The target is the molybdopterin synthase sulfur carrier subunit from Lewinellaceae.

Target sequence: MEKITLLCFGVARDITGAGNVSLHLRPRPSVADVRQQLIADYPAFGELVSFAIARNEEYADPDEVVENGDVLAIIPPVSGG

Starting antibody Fv, with heavy (HC) and light (LC) chains each numbered sequentially: VH: EVQLVESGGGLVQPGRSLRLSCAASGFTFSSYKMNWVRQAPGKGLEWVSGISHDGSLTSYADSVQGRFTISRDNGKNSLYLQMNSLRAEDTALYFCAKEGGGVASLFALDVWGQGTMVTVSS VL: QSELTQPRSVSGSPGQSVTISCTGSSSNKPLMVFVHWYQQHPGKAPKLLISGNNKRASGVPDRFSGSKSGNTASLTISGLQAEDEADYYCQSFDFNADVLVFGTGTDVTVL

Predicted structure:
């Protein structure tokens, strides 16, 4: 199991209680795996209209693989979007 | 065209209050986070406060926490800053600024107003 | 409190390149994840030049470029022109403090 850390802001920070959150997953998880584990650990994310995961400063597709050294952030539903 | 126009600045004595306004036009105001940034004469930029698109989340610089209140009225396309217990160090040009909407512009201030001057002096 | 440190001033002759650094604390690495750059001419509002470390805003000439390595972001102005004489600020978000942070500012002089 590896520790995957995501940066949190806005409503994501309110849900997790901190500026980051850590998940434990098998090595080299997909972004979809990370998203699913996040909702499992914090069910309130499943209640949002939408949220996305950014990898290395860009929106990540669900099938992208998370590599060591990647910077992940939870992108909550922002204005109008 | 996207515009932000600040108003409400002026000369006030320490301990008094002012309320700044920012009128937005040319974009869907209710869709974007908004911020106040100030600049003391001859000094750098200092972030003051920010507010989420629906007003539900607010944040403040330590220097103004407890004295300033940011708010918005999405029906009037307006952003406000209530400044109480003003101090000499609050003297600055106050800018209204719009955050961008995409990941590349996350936390970026993509449109700025011209600023309104607040002078706090005896 | 977090700080983004920039050199106070940088100068160059027309046609040369100048580089402005923006350095965050090594103990707060997320501070350097989303770095933006602004240009401010005297008496004017700041203007967004670069967002997301290296993305030029609409209408910004390609002689302005942004980069990041480790705990330092850089703005490079190549082919320096007289109108590039201005103040430049970097800016990021401090995830630990939940606040926006501006750099200390750099005065660029064209000789």
């Amino acid at each position: 199991m590896e520790k995957i850390t995501l940066l949190c802001f806005g409503v994501a920070r309110d849900i997790t209680g901190a500026g980051n959150v850590s998940l434990h997953l098998r090595p080299r998880p997909s972004v979809a795996d990370v998203r699913q584990q996040l909702i499992a650990d914090y069910p309130a994310f499943g209640e949002l209209v939408s949220f996305a995961i950014a990898r290395n400063e860009e929106y990540a597709d669900p099938d992208e693989v998370v590599e060591n050294g990647d910077v992940l952030a939870i992108i909550p539903p922002v204005s109008g979007g | 065209e996207v515009q932000l126009v600040e108003s409400g600045g002026g000369l006030v004595q320490p301990g008094r209050s002012l309320r700044l306004s920012c009128a937005a036009s040319g974009f869907t105001f209710s869709s974007y986070k908004m911020n106040w940034v100030r600049q003391a004469p001859g000094k750098g930029l200092e972030w003051v406060s920010g507010i989420s698109h629906d007003g539900s989340l607010t944040s403040y610089a330590d220097s103004v926490q407890g004295r300033f209140t940011i708010s918005r009225d999405n029906g009037k396309n307006s952003l406000y800053l209530q400044m109480n217990s003003l101090r000499a160090e609050d003297t600055a040009l106050y800018f209204c600024a719009k955050e961008g909407g995409g990941v590349a512009s996350l936390f970026a201030l993509d449109v700025w107003g011209q600023g309104t001057m607040v002078t706090v002096s005896s | 409190q977090s700080e983004l440190t920039q050199p106070r001033s940088v100068s160059g002759s027309p046609g040369q390149s100048v580089t402005i650094s923006c350095t965050g604390s090594s103990s707060n690495k997320p501070l350097m994840v989303f770095v933006h750059w602004y240009q401010q001419h005297p008496g004017k509002a700041p203007k967004l030049l670069i967002s997301g470390n290296n993305k030029r805003a609409s209408g910004v000439p390609d002689r302005f470029s942004g980069s990041k390595s480790g705990n330092t972001a850089s703005l490079t102005i190549s082919g320096l022109q007289a109108e590039d004489e201005a103040d430049y600020y970097c800016q990021s978000f401090d995830f630990n403090a939940d606040v926006l942070v501006f750099g200390t500012g750099t005065d660029v002089t064209v000789l």

All structures and outcomes described here are computed, and none rests on a binding measurement.

## Trial 1: LC V33I

Against the starting design, the LC V33I variant loses heavily on predicted affinity. LC V33, in CDR-L1, rests against target L7 and V71, whereas the isoleucine variant cannot be placed on the target with confidence. Both side chains are hydrophobic and β-branched, so this patch may simply lack room for another carbon. The starting design remains the working design.

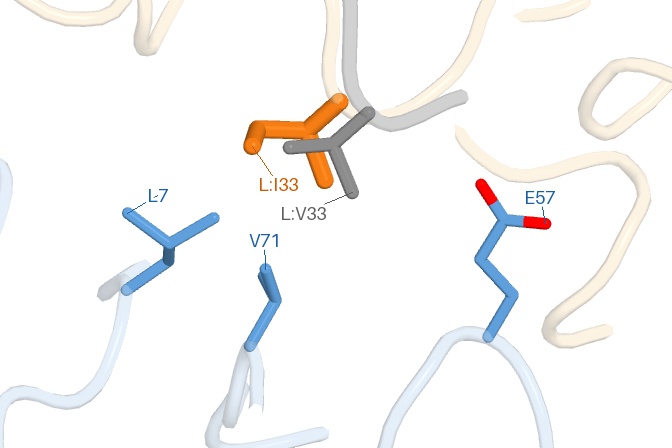
LC V33I is shown with the old side chain in gray, the new one in orange, and target L7, E57 and V71 in blue. Dashes in these pictures mark polar contacts in a single prediction; the text follows the consensus of the predictions, so the two can differ.

## Trial 2: LC F34Y

LC F34Y gives a much worse predicted binder. The ring of LC F34, in CDR-L1, lies against target E57. A tyrosine hydroxyl could in principle hydrogen-bond to a glutamate, but the variant has no reliable binding mode. The hydroxyl may be crowded, or buried without a partner, and phenylalanine is retained.

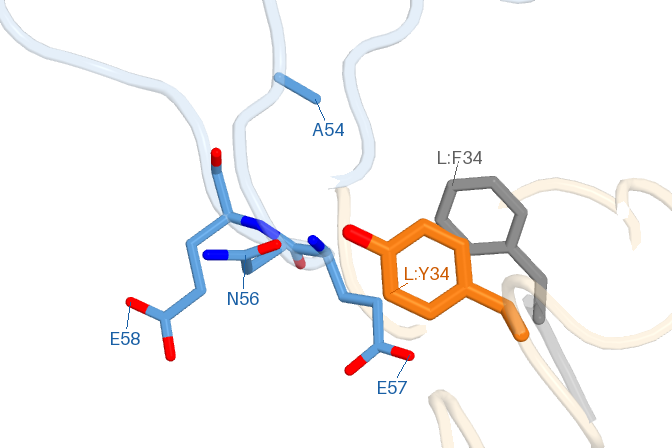
LC F34Y is overlaid on the working design's pose, with target A54, N56, E57 and E58.

## Trial 3: LC D98M

The LC D98M variant, set against the working design, is predicted to be a far weaker binder of the target. LC D98, in CDR-L3, contacts target R13, placing a carboxylate beside a positive side chain. With methionine, the position of the Fv becomes uncertain. Loss of charge complementarity is a plausible cause, and aspartate stays.

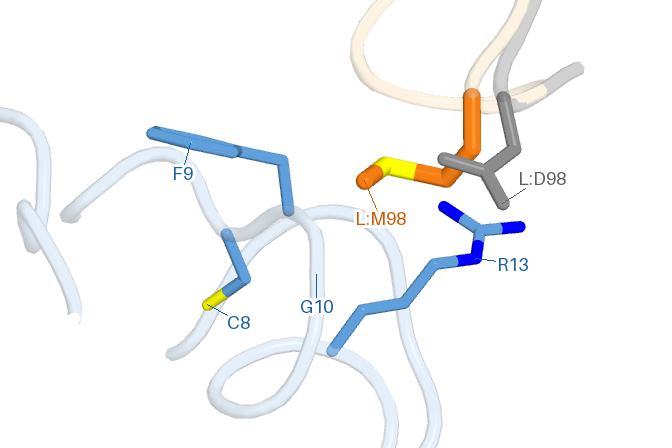
LC D98M is superposed on the working design's pose, with target C8, F9, G10 and R13.

## Trial 4: HC F107Y

Once HC F107Y is introduced, the modelled interaction with the target weakens sharply. HC F107, in CDR-H3, makes an aromatic contact with target F9. Tyrosine preserves the ring, yet no dependable complex emerges, which suggests that the site is sensitive to added length or polarity. The substitution is dropped.

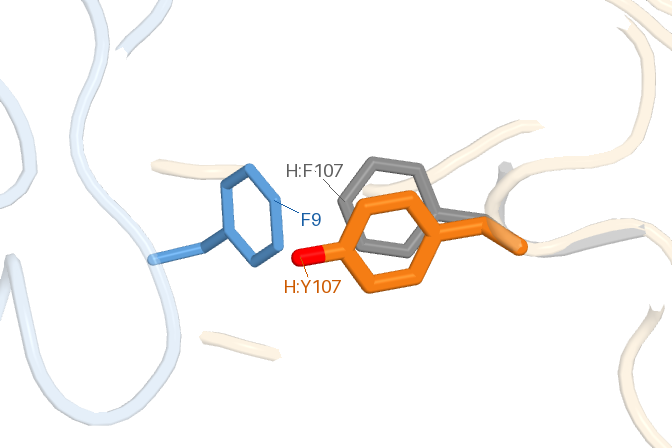
HC F107Y is laid onto the working design's pose beside target F9.

## Trial 5: HC L57I

Against the working design, the HC L57I variant loses on computed affinity. HC L57, in CDR-H2, sits against target G10, where the absence of a side chain exposes the backbone. The contacts of isoleucine cannot be assigned with confidence, but branching closer to the main chain may impair the fit to this surface. Isoleucine is not adopted.

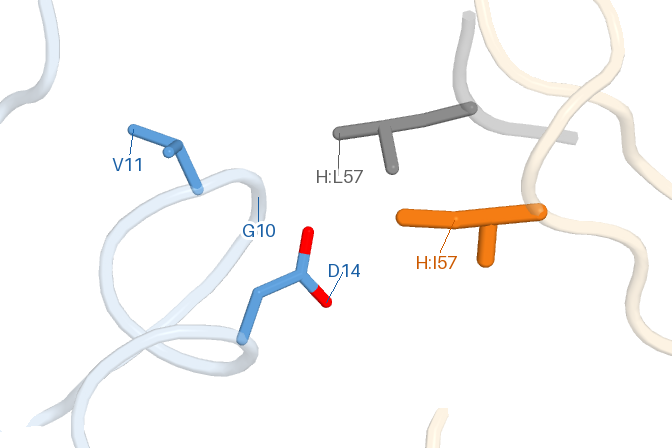
HC L57I is shown with target G10, V11 and D14.

## Trial 6: HC L106Y

HC L106Y yields a markedly worse binder in the prediction. HC L106, in CDR-H3, shares target F9 with its neighbour HC F107, offering an aliphatic surface to the ring. The tyrosine variant has no well-defined placement, possibly because a long, rigid side chain with a polar tip cannot occupy the same space. Leucine is kept.

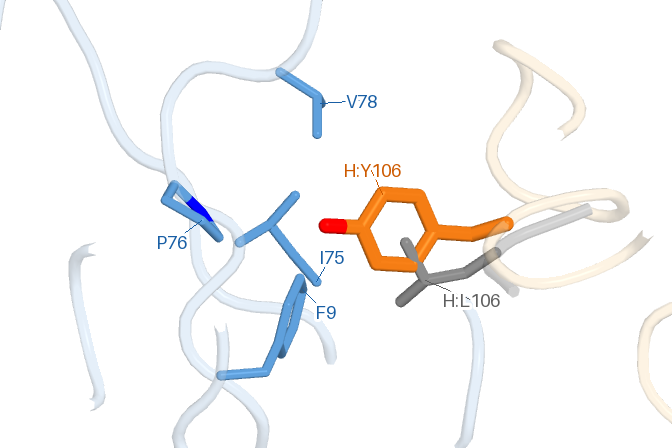
HC L106Y is overlaid on the working design's pose, with target F9, I75, P76 and V78.

## Trial 7: HC V103E

Set against the working design, the HC V103E variant is expected to bind the target much more weakly. HC V103, in CDR-H3, lies along target E57, E58 and Y59. Glutamate would bring negative charge to this already acidic loop, so repulsion is a reasonable inference, although the variant's complex is too uncertain to show it. The working design is unchanged.

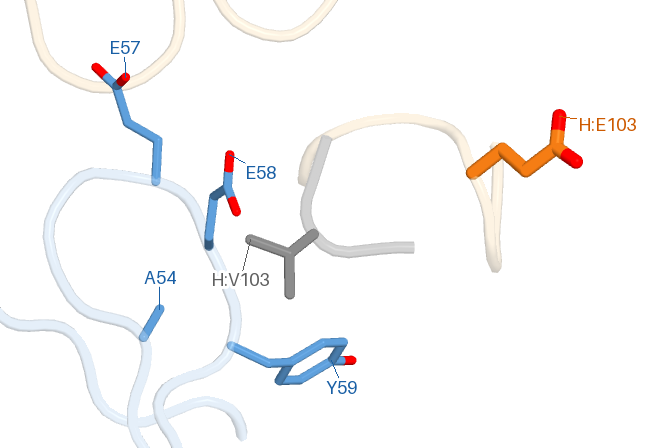
HC V103E is superposed on the working design's pose, with target A54, E57, E58 and Y59.

## Trial 8: HC L57R

Once HC L57R is introduced, the predicted interaction strengthens greatly. Leucine at this CDR-H2 position offers only nonpolar contact with target G10. Arginine preserves that contact, donates a hydrogen bond to the G10 backbone and forms a salt bridge with target D14. It also comes close to the like charge of target R13, a cost that the new polar interactions apparently outweigh. HC L57R enters the working design.

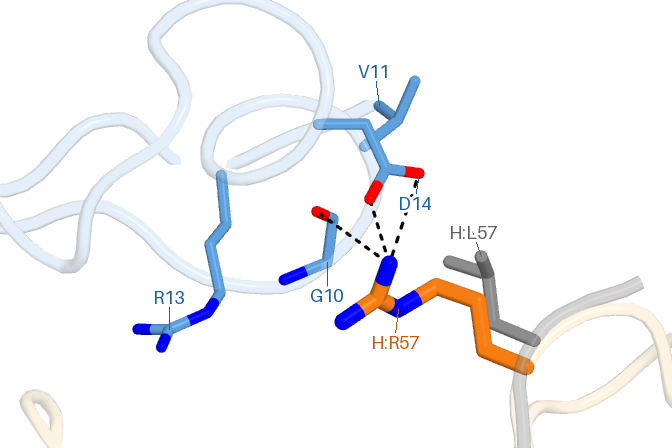
HC L57R is shown with target G10, V11, R13 and D14.

## Trial 9: HC F107V

Against the updated working design, the HC F107V variant loses substantially on predicted affinity. Phenylalanine reaches from CDR-H3 to target F9, whereas valine leaves the Fv without a trustworthy bound arrangement. Valine is probably too short to replace the ring, implying that hydrophobicity alone is insufficient here. HC F107 is retained.

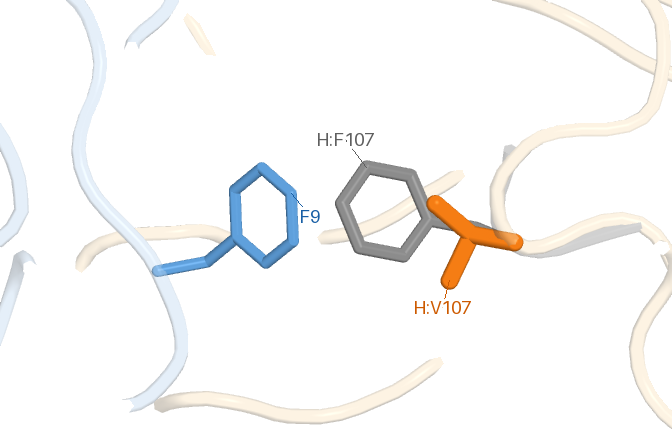
HC F107V is overlaid on the working design's pose beside target F9.

## Trial 10: LC N53K

LC N53K gives a better predicted binder. LC N53, in CDR-L2, hydrogen-bonds to target E57 in the starting design but only grazes it in the working design. Lysine lies against E57 and bonds to it through a backbone hydrogen bond, while also hydrogen-bonding to the backbone of target N56 and forming a salt bridge with target E58. Its reach and positive charge appear well matched to this acidic loop. LC N53K is carried forward with HC L57R.

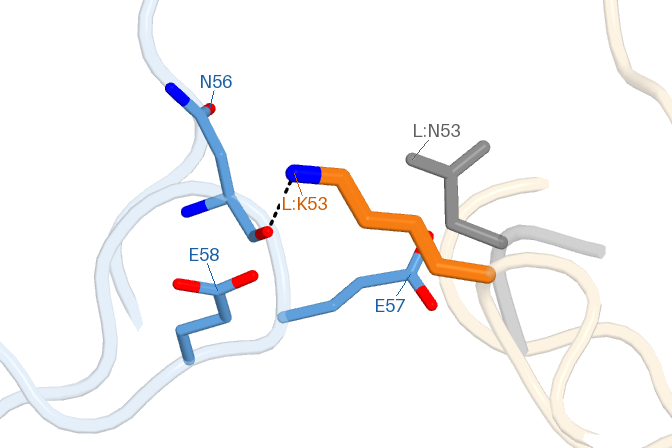
LC N53K is shown with target N56, E57 and E58.

## Trial 11: HC V103D

The HC V103D variant, set against the working design, is a weaker binder as modelled. Aspartate keeps the contacts of valine with target E57, E58 and Y59 and adds a hydrogen bond to the Y59 backbone. That bond seemingly fails to repay the cost of desolvating a carboxylate beside target glutamates. Together with HC V103E, the result argues against negative charge at this CDR-H3 position, and valine stays.

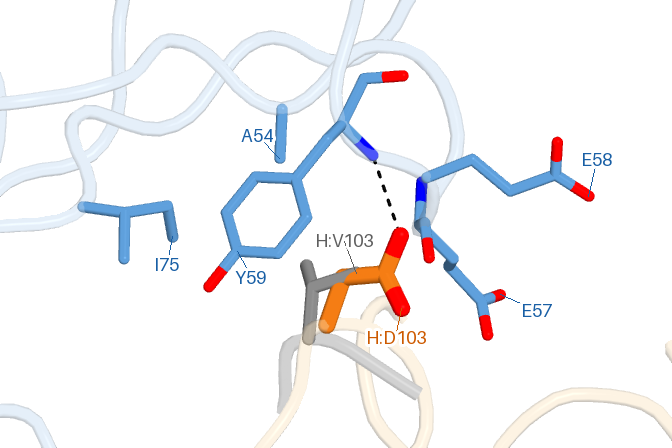
HC V103D is shown with target A54, E57, E58, Y59 and I75.

## Trial 12: HC F107W

With HC F107W in place, the computed interaction weakens severely. Tryptophan contacts target F9 as phenylalanine does, so the contacts alone do not explain the loss. The larger indole may meet the target ring at a poorer angle or strain the surrounding CDR-H3 loop. The substitution is set aside.

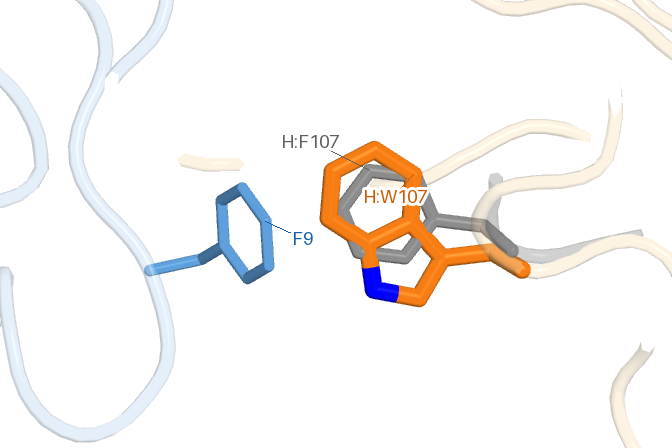
HC F107W is shown with target F9.

## Trial 13: HC F107M

Against the working design, the HC F107M variant falls far behind on predicted affinity. The contact with target F9 is lost, and methionine finds no stable partner on the target. Elsewhere, LC F34 gains a contact with target A73, which evidently does not compensate. Since tyrosine, valine and tryptophan also fare poorly, the site appears to need the particular size and flat, nonpolar ring of phenylalanine, which is kept.

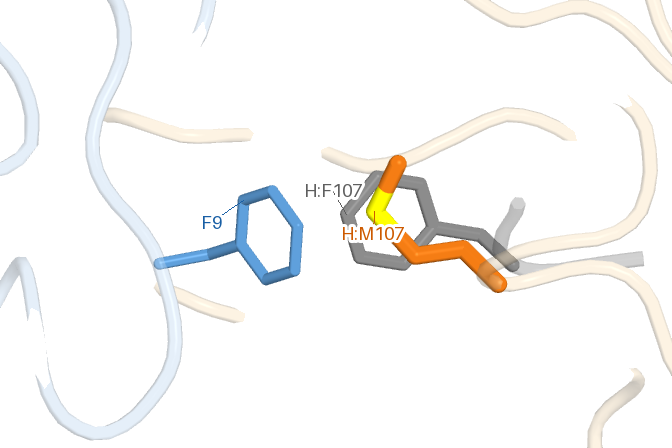
HC F107M is shown beside target F9.

## Trial 14: HC R57Y

HC R57Y produces a worse predicted binder. In the working design, this CDR-H2 arginine contacts target G10 and forms a salt bridge with target D14. Tyrosine touches both residues but cannot supply the ion pair, and a new contact between HC V103 and target A54 does not make up the difference. Charge pairing with D14 thus seems more valuable than covering it, and arginine remains.

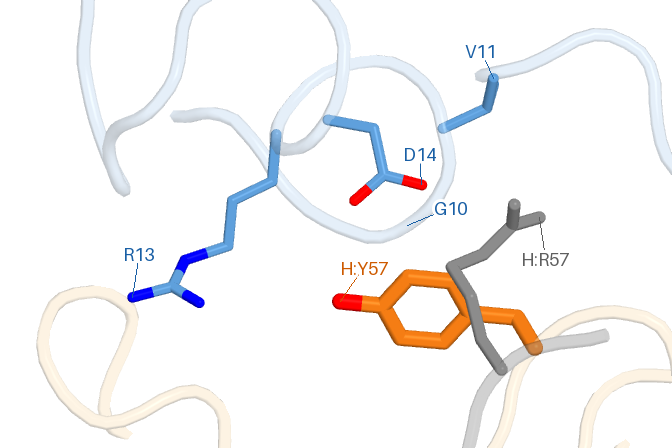
HC R57Y is shown with target G10, V11, R13 and D14.

## Trial 15: HC S31N

The HC S31N variant, set against the working design, is predicted to be a roughly equivalent binder. HC S31, in CDR-H1, only brushes target V78, G80 and G81 at the C-terminal end. Asparagine extends this marginal contact to target S79 without forming any firm interaction, which probably accounts for the lack of effect. The substitution is not carried forward.

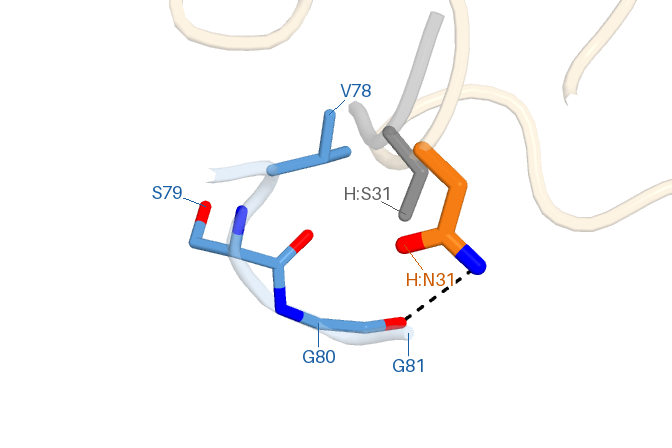
HC S31N is shown with target V78, S79, G80 and G81.

## Trial 16: HC G101T

Once HC G101T is introduced, the modelled interaction with the target strengthens. Neither glycine nor threonine at this CDR-H3 position makes a persistent target contact, so direct contacts do not account for the gain. One possibility is that a β-branched residue restricts the loop and steadies HC V103, L106 and F107 in their bound arrangement. HC G101T joins the working design.

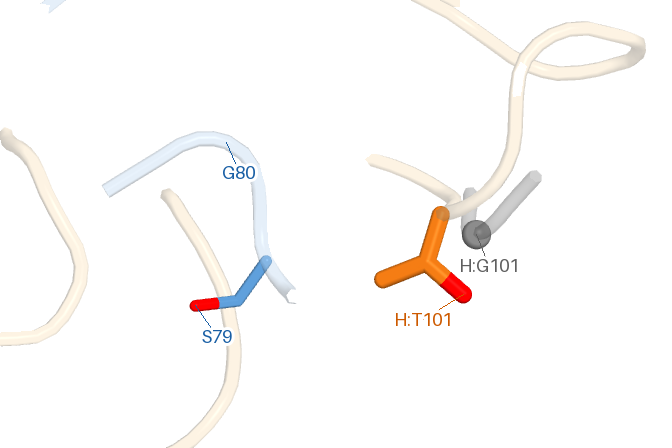
HC G101T is shown with target S79 and G80.

## Final design and interface preferences

The best design overall carries HC L57R/G101T and LC N53K. It is predicted to bind far better than the starting design, and its interface is modelled with confidence.

Final sequence: VH: EVQLVESGGGLVQPGRSLRLSCAASGFTFSSYKMNWVRQAPGKGLEWVSGISHDGSRTSYADSVQGRFTISRDNGKNSLYLQMNSLRAEDTALYFCAKEGTGVASLFALDVWGQGTMVTVSS VL: QSELTQPRSVSGSPGQSVTISCTGSSSNKPLMVFVHWYQQHPGKAPKLLISGKNKRASGVPDRFSGSKSGNTASLTISGLQAEDEADYYCQSFDFNADVLVFGTGTDVTVL

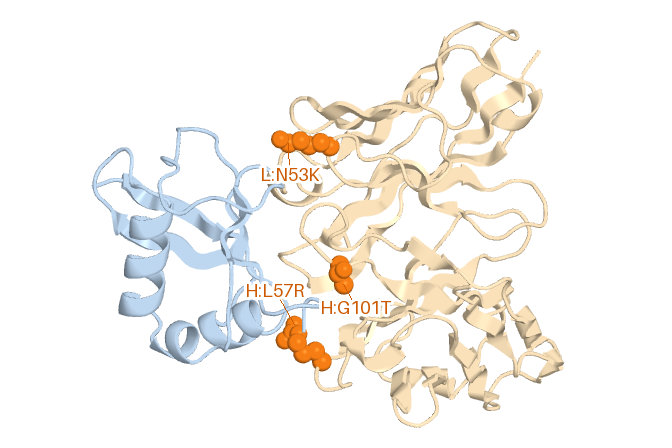
The whole final complex is shown with the target in pale blue, the binder in pale orange, and the side chains of HC L57R/G101T and LC N53K as orange spheres.

The predictions favor a closely fitted nonpolar surface around target L7 and F9. Target F9 is met by HC L106 and F107 and by LC F93 and F95, while target L7 is covered by LC P30, V33 and F95. Among the residues tried, leucine is preferred at HC 106, phenylalanine at HC 107 and valine at LC 33, as is phenylalanine at LC 34 against target E57.

Around this core, the predictions favor complementary charge: arginine at HC 57 for target D14, lysine at LC 53 for target E58, and aspartate at LC 98, which forms a salt bridge with target R13 in the final model. That model also pairs framework LC K68 with target E57, links LC F95 and N96 to target R13 through backbone hydrogen bonds, and sets HC H53 against target S79, although no trial tests these positions. In CDR-H3, uncharged valine suits HC 103, and threonine is preferred to glycine at HC 101, perhaps through loop conformation.

The predictions disfavor acidic residues at HC 103, removal of charge at HC 57 or LC 98, and reshaping of the nonpolar contacts, where even an added carbon or hydroxyl carries a large computed penalty.